Editing an antibody Fv against FaeA-like protein

The target, FaeA-like protein: MGEDSKPGPTPRVSDDEIIDLFRDTDDPVLSTAEVAEQVPLKRRATYNRLRSLADEGRLESKQIGGRNTVWWLAESEKLQPQSFVE

The starting Fv, with VH and VL each numbered sequentially: VH: QVQLQESGPGLVKPSETLSLTCTVSGYSISGGYAWGWIRQPPGKGLEWIGSINRSRSTYYNPSLKTRVTISVDTSKNQFSLKLSSVTAADTAVYYCARLGRGLDLGRRRGEKPTDIWGQGTMVTVSS VL: QSALTQPPSASGSPGQSVTISCTGTSSDDEEWKFISWYQQHPGKAPKLMIYEVSKRASGVPDRFSGSKSGNTASLTVSGLQAEDEADYYCSSRLFLDTWVFGGGTKLTVL

Predicted complex (target, then binder):
């Protein structure tokens, strides 16, 4: 019998799609609330996903007063400049 | 004023590749919207084909994914659709569109989203 | 929401109200926040009427309203006029840049 490895629930938005949101924005950083506006997740779940991505080294973060956190792409996730003429 | 216009052959032979171009005027396609293709077979409903964003990430309808390529040419302010191995089932009006994502992230917050659609072009797949 | 189901037709008399349903597989509010409604007259491109469940697009009269309850979104057209005779589609943004459309509802003004 043994425990078969079962896939977890399919996330409503993938990590790669969240990363693509950061690549597609004109802003240098995004707050948790700003990301939550664009994904099918509540703010707390959005924060947990962003923190997980930061723990994996895909995002960087800075807490800016109180419980406010801003996020941005880790250098390894940034696209080459020629991809965005203008 | 933003306008989108589809262009390409209106008749395509079975098994060949359907190729369409959307020319965007009044707005840069590097502007952070989703640039999409939608089709509508005669007398039937709308079907989203796929989209591309300014970072060149593509998203495709799973039912068409193996046959679809969407690309962008920023120097001409155009994006394009290629649908390979067409059959009569691919006969439809094809629309290009700038699709809103609700509030646009990181730009003019508070602006109402505006979808901009082309007028559509009929493509018939026939021998 | 991977599929959105609409009735194929609806009808009403001038001045009355009609409601068109759009049924998905989830009752979770977060999966519904990007529901939109489009109106399409024959030979024309679709026009965005309602976005984010209940917000009217620019230039859309307030007799068009949207709502959601459980796993169903609704478009209500009050004060029905002859020009409202059209096909209506709900749609949802599923992921950042992916969309699905409902099958469409032909609204007839009697």
């Amino acid at each position: 019998m043994g425990e078969d490895s079962k896939p977890g629930p399919t996330p409503r938005v993938s990590d790669d799609e969240i990363i693509d949101l950061f690549r597609d924005t004109d802003d240098p950083v995004l707050s948790t609330a700003e990301v939550a506006e664009q994904v099918p997740l509540k703010r707390r779940a959005t924060y947990n996903r962003l923190r997980s991505l930061a723990d994996e080294g895909r995002l960087e973060s800075k807490q800016i007063g109180g419980r406010n956190t801003v996020w941005w792409l880790a250098e390894s996730e940034k696209l080459q400049p020629q991809s965005f003429v203008e | 004023q933003v306008q989108l216009q589809e262009s390409g052959p209106g008749l395509v032979k079975p098994s060949e590749t359907l190729s369409l171009t959307c020319t965007v005027s009044g707005y840069s396609i590097s502007g952070g919207y989703a640039w999409g293709w939608i089709r509508q077979p005669p007398g039937k409903g709308l079907e989203w084909i796929g989209s591309i964003n300014r970072s060149r990430s593509t998203y495709y309808n799973p039912s068409l994914k193996t046959r679809v390529t969407i690309s962008v040419d920023t120097s001409k302010n155009q994006f394009s659709l290629k649908l390979s191995s067409v059959t009569a089932a691919d006969t439809a009006v094809y629309y290009c569109a700038r699709l809103g994502r609700g509030l646009d992230l990181g730009r003019r917050r508070g602006e109402k989203p505006t979808d901009i659609w082309g007028q559509g072009t009929m493509v018939t797949v026939s021998s | 929401q991977s599929a959105l189901t609409q009735p194929p037709s609806a009808s009403g008399s001038p001045g009355q109200s009609v409601t068109i349903s759009c049924t998905g597989t989830s009752s979770d509010d977060e999966e519904w926040k990007f529901i939109s409604w489009y109106q399409q007259h024959p030979g024309k491109a679709p026009k965005l009427m309602i976005y984010e469940v209940s917000k009217r697009a620019s230039g859309v009269p307030d007799r068009f309203s949207g709502s959601k309850s459980g796993n169903t979104a609704s478009l209500t057209v009050s004060g029905l006029q002859a020009e409202d005779e059209a096909d209506y589609y709900c749609s949802s943004r599923l992921f950042l840049d992916t969309w699905v459309f409902g099958g469409g509802t032909k609204l007839t003004v009697l």

Structures and outcomes here are computed, not measured, with each effect reflecting how well a modelled interface rates.

1. What does VH G102R with VL D97S do to the starting design? Prediction: binding is stronger, and this mutant becomes the working design. VH G102 has no lasting partner, whereas arginine forms a salt bridge with target D26. VL D97 sits near the similarly negative target D20, and serine removes that charge. Added attraction and relieved repulsion may both help, as may new hydrogen bonds from VH N53 to target D24 and from the VH L103 backbone to target T25.

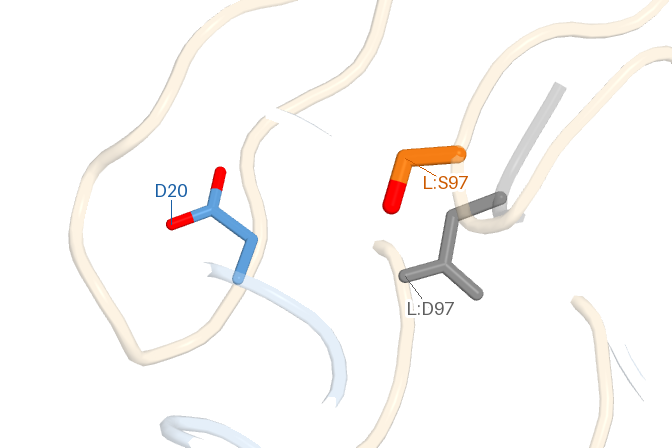
VL D97S beside target D20, with the old side chain gray, the new one orange and the target blue. In every panel, a dashed line is a polar contact in that particular model; the text counts only contacts that most of the models share.

2. How do leucines fare in VH N53L with VL E31L? Prediction: the mutant ranks better, and both edits are kept. In CDR-H2, VH 53 trades its hydrogen bond to target D24 for packing against D20 and D24. In CDR-L1, VL 31 still rests on target R12. The recent links to target T25 and D26 disappear, so the contacts do not readily explain the gain.

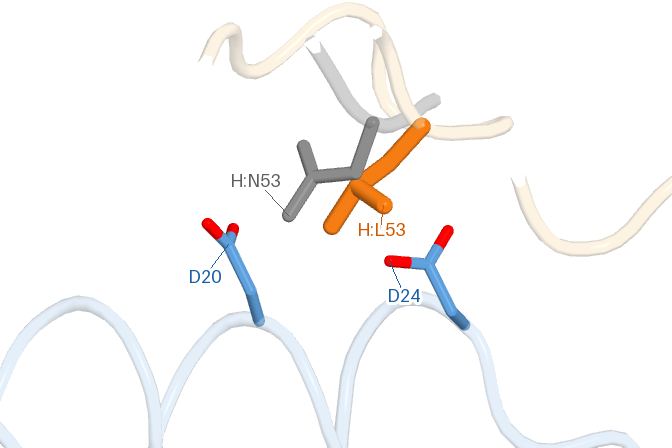
VH N53L with target D20 and D24.

3. What happens when two rings change in VL F34S/F95Y? Prediction: affinity is much lower, and the working design stands. VL F34 lies against target Q38, V39 and P40, contacts that serine loses. VL F95, in CDR-L3, spans target V13, E17, L21, Q38 and V39, but tyrosine meets P11 and R12 in a shifted pose. Either the missing ring or an added hydroxyl on a largely nonpolar patch could be responsible.

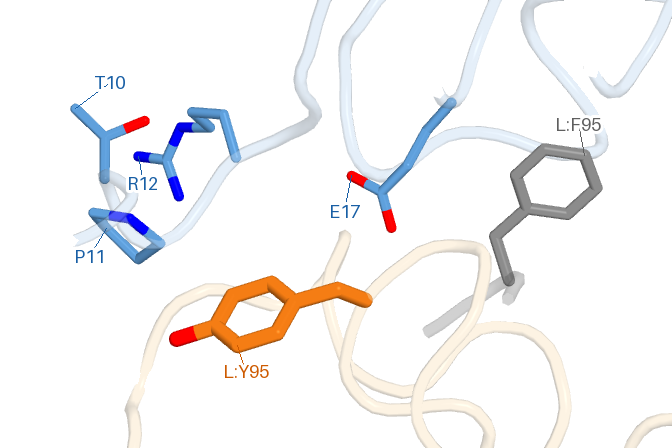
VL F95Y with target T10, P11, R12 and E17, the old binder overlaid on the new pose.

4. What follows from neutralizing two CDR-L1 charges with VL D28N/K33T? Prediction: binding is far weaker, so neither edit stays. VL D28 forms a salt bridge with target R12, and VL K33 hydrogen-bonds to the backbone of target A36 and V39. Neither replacement holds a partner, probably because asparagine lacks the charge and threonine the reach.

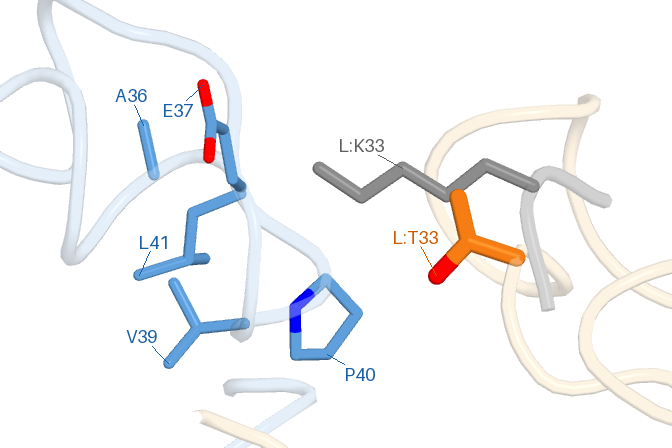
VL K33T with target A36, E37, V39, P40 and L41.

5. How does the interface take the larger side chains of VH G106R with VL L96Y? Prediction: affinity is higher, and both edits join the working design. In CDR-H3, a glycine that only grazes target D27 becomes an arginine paired with target E37. VL Y96 keeps leucine's packing and backbone hydrogen bond with target E17 and extends onto D20. Charge pairing and broader packing plausibly contribute, though their shares are unknown.

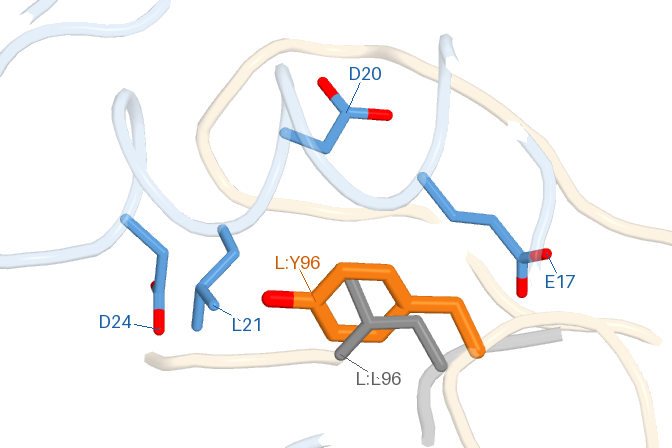
VL L96Y with target E17, D20, L21 and D24.

6. Where does VH S57N/R106Y rank? Prediction: about level with the working design, which is retained. VH N57 preserves serine's hydrogen bond to target D20 and adds packing there, while VH Y106 gives up the salt bridge to target E37. Hydrogen bonds also appear elsewhere, to target R23, D24 and T25. Gains may offset the loss, or that salt bridge may matter little.

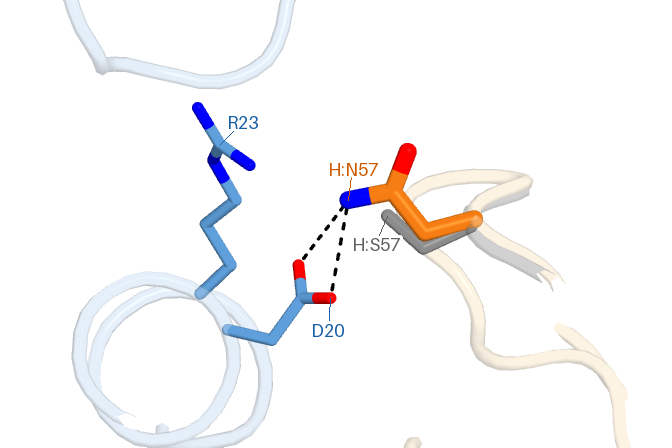
VH S57N with target D20 and R23.

7. What comes of VH S30W with VL Y96K? Prediction: the pair is computed to be highly unfavorable and is dropped. VH 30 has no stable contact as either residue. Lysine at VL 96 only brushes target E17, losing the backbone hydrogen bond and the packing across E17 and D20, and the pose moves. Removing the tyrosine seems the likelier cause, although it is not tested alone.

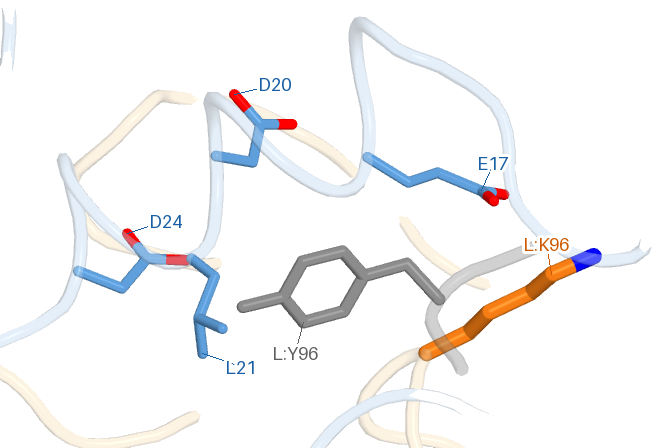
VL Y96K with target E17, D20, L21 and D24.

8. Does VH L53P with VL K33N change the ranking? Prediction: the mutant ranks far worse and is set aside. Proline loses leucine's packing on target D20 and scarcely reaches D24. Asparagine, like threonine earlier, fails to replace lysine's bonds to the backbone of target A36 and V39. This suggests that VL 33 needs a long donor, though proline could also distort CDR-H2.

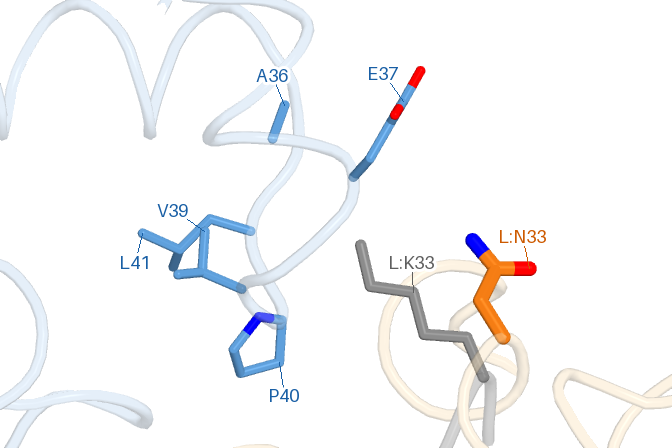
VL K33N with target A36, E37, V39, P40 and L41.

9. How do the neighboring edits VH R54P/S55D play out? Prediction: they greatly weaken binding and are discarded. VH R54 bonds to the backbone of target D24 and pairs with D26, while VH S55 bonds to target D20 and leans on R23. The mutant cannot be placed reliably, so its contacts are unknown. Removing a positive charge and adding a negative one presumably suits this acidic surface poorly.

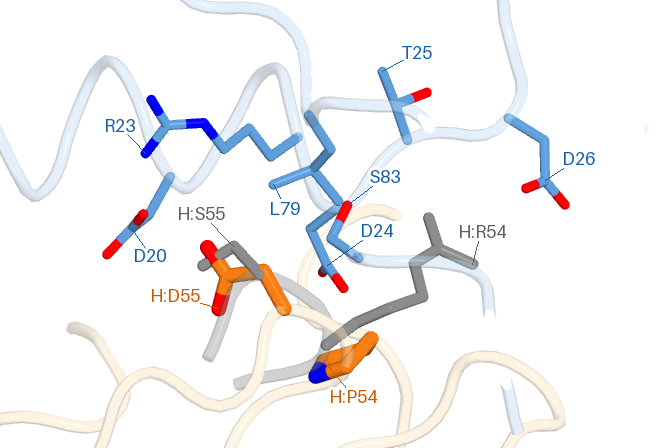
VH R54P/S55D with target residues including D20, R23, D24 and D26.

10. And if the same loop carries VH L53I/S55L? Prediction: affinity is far lower, leaving the working design in place. VH I53 makes only glancing contact with target D20. VH L55 cannot supply serine's hydrogen bond to that aspartate and merely skims target F84. The pose shifts, bringing VH R56 near the positive target R23. The loop may depend on leucine's shape at 53, a small polar residue at 55, or both.

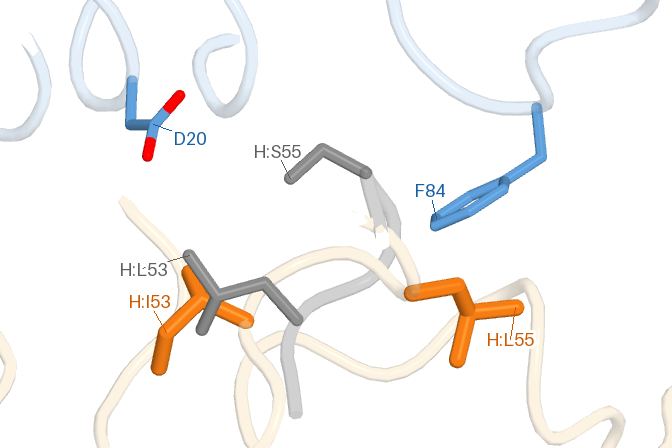
VH L53I/S55L with target D20 and F84, the old binder overlaid on the new pose.

11. What is the effect of VH Y59D with VL F95G? Prediction: binding is much weaker, and neither edit is carried forward. VH Y59 lies on target E17 and hydrogen-bonds to D20, whereas aspartate sets a negative charge beside E17. Glycine at VL 95 replaces the ring's broad packing with a backbone bond to target R12 in an altered pose. Repulsion and lost packing are both plausible costs.

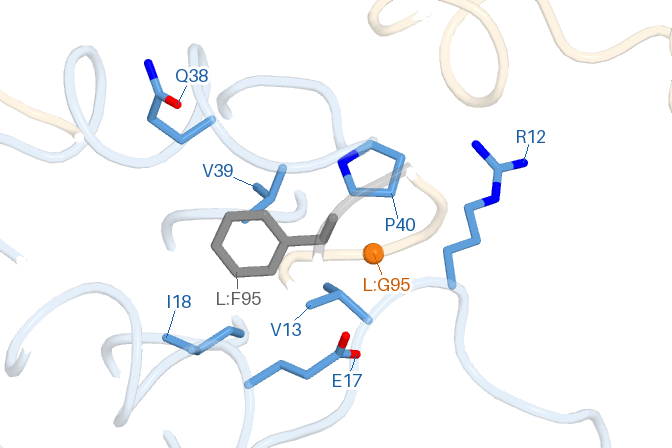
VL F95G with target R12, V13, E17, I18, Q38, V39 and P40.

12. What about VH G31L with VL F34Y? Prediction: affinity is essentially unchanged, and the edits are not adopted. VH 31 finds no regular partner either way. VL Y34 still rests on target Q38 and hydrogen-bonds to the backbone of E37 and Q38, in place of packing on V39 and P40. VH R107 loses its salt bridge to target D27. Either ring appears acceptable at VL 34.

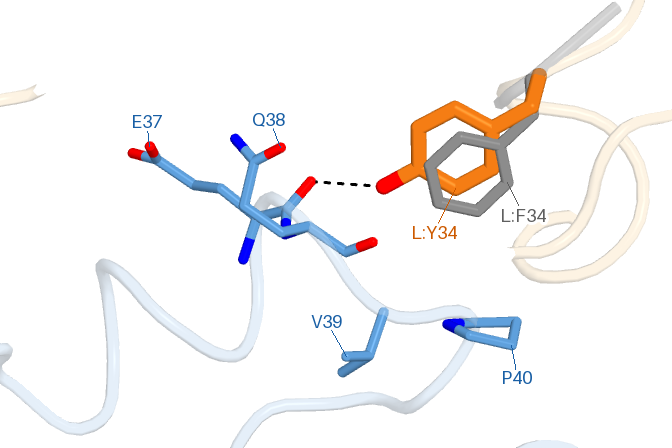
VL F34Y with target E37, Q38, V39 and P40.

13. How does VH L53M/Y59E compare? Prediction: it ranks much worse and is rejected. Methionine hardly meets target D20, where leucine packs. Glutamate, like aspartate before it, exchanges tyrosine's packing and hydrogen bond for a like charge near target E17. VL Y96 also loses its hold on target E17 and D20, suggesting that the residues sharing this helix support one another.

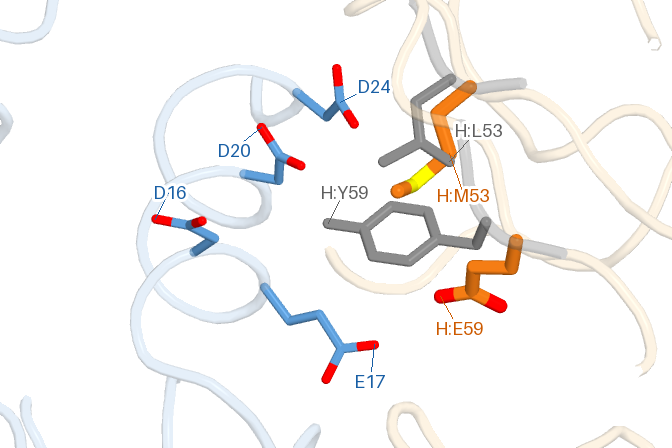
VH L53M/Y59E with target D16, E17, D20 and D24.

14. What does VL E30D/L31M do in CDR-L1? Prediction: the pair is computed to be roughly neutral, so the working design stays. VL D30 keeps glutamate's packing on target P40, L41 and K42, adding a salt bridge to K42 and a hydrogen bond to its backbone. Methionine rests on target R12 as leucine does. The contacts leave unexplained why the extra bonds bring no clear gain.

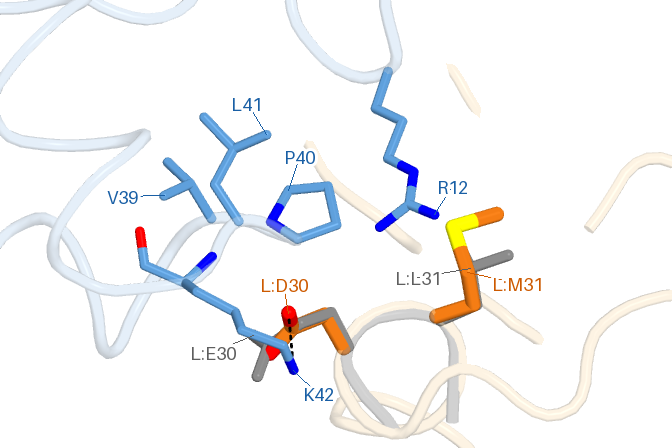
VL E30D/L31M with target R12, V39, P40, L41 and K42.

15. What if VH 59 takes an uncharged amide, in VH G32A/Y59N? Prediction: binding is far weaker, and the edits are left out. VH 32 engages nothing consistently before or after. Asparagine loses tyrosine's contacts with target E17 and D20, VH L53 and S57 release D20, and VL Y96 loses its backbone bond to E17. Since no charge is added, the missing tyrosine, more than repulsion alone, may account for all the mutants at VH 59.

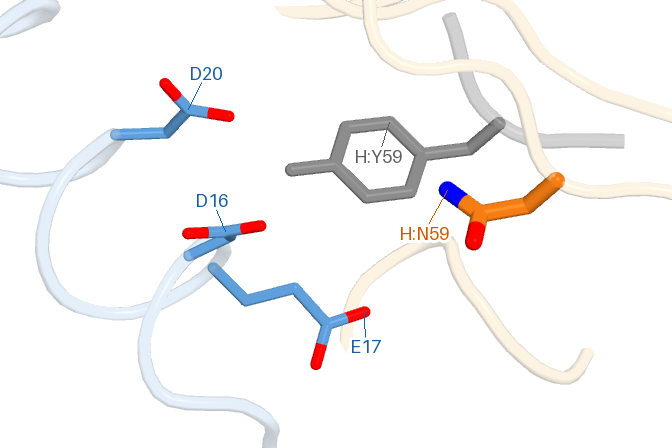
VH Y59N with target D16, E17 and D20.

The best design overall is mutant 5, carrying VH N53L/G102R/G106R and VL E31L/L96Y/D97S. It ranks far better than the start, and its interface is predicted with moderate confidence.

Its sequence: VH: QVQLQESGPGLVKPSETLSLTCTVSGYSISGGYAWGWIRQPPGKGLEWIGSILRSRSTYYNPSLKTRVTISVDTSKNQFSLKLSSVTAADTAVYYCARLGRRLDLRRRRGEKPTDIWGQGTMVTVSS VL: QSALTQPPSASGSPGQSVTISCTGTSSDDELWKFISWYQQHPGKAPKLMIYEVSKRASGVPDRFSGSKSGNTASLTVSGLQAEDEADYYCSSRLFYSTWVFGGGTKLTVL

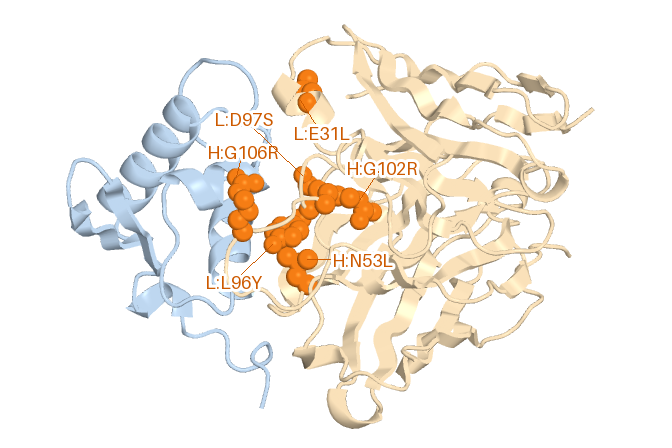
The final complex, with the target pale blue, the binder pale orange and side chains that differ from the start as orange spheres.

What, then, does this target want? Because the edits come in pairs, individual preferences are inferences. Along the acidic target stretch from E17 to D26, the predictions favor tyrosines at VH 59 and VL 96, leucine at VH 53, arginine at VH 54 and small neutral hydrogen-bond donors at VH 55 and 57. CDR-H3 arginines complement target D27 and E37, though those salt bridges seem individually dispensable.

Around target V13, L21 and A36 to P40, the predictions favor phenylalanine at VL 95, an aromatic ring at VL 34 and lysine at VL 33 to reach the backbone, with aspartate at VL 28 facing target R12. They argue against acidic side chains at VH 55, VH 59 and VL 97, prolines at VH 53 and 54, and replacing the interface rings with small or charged residues.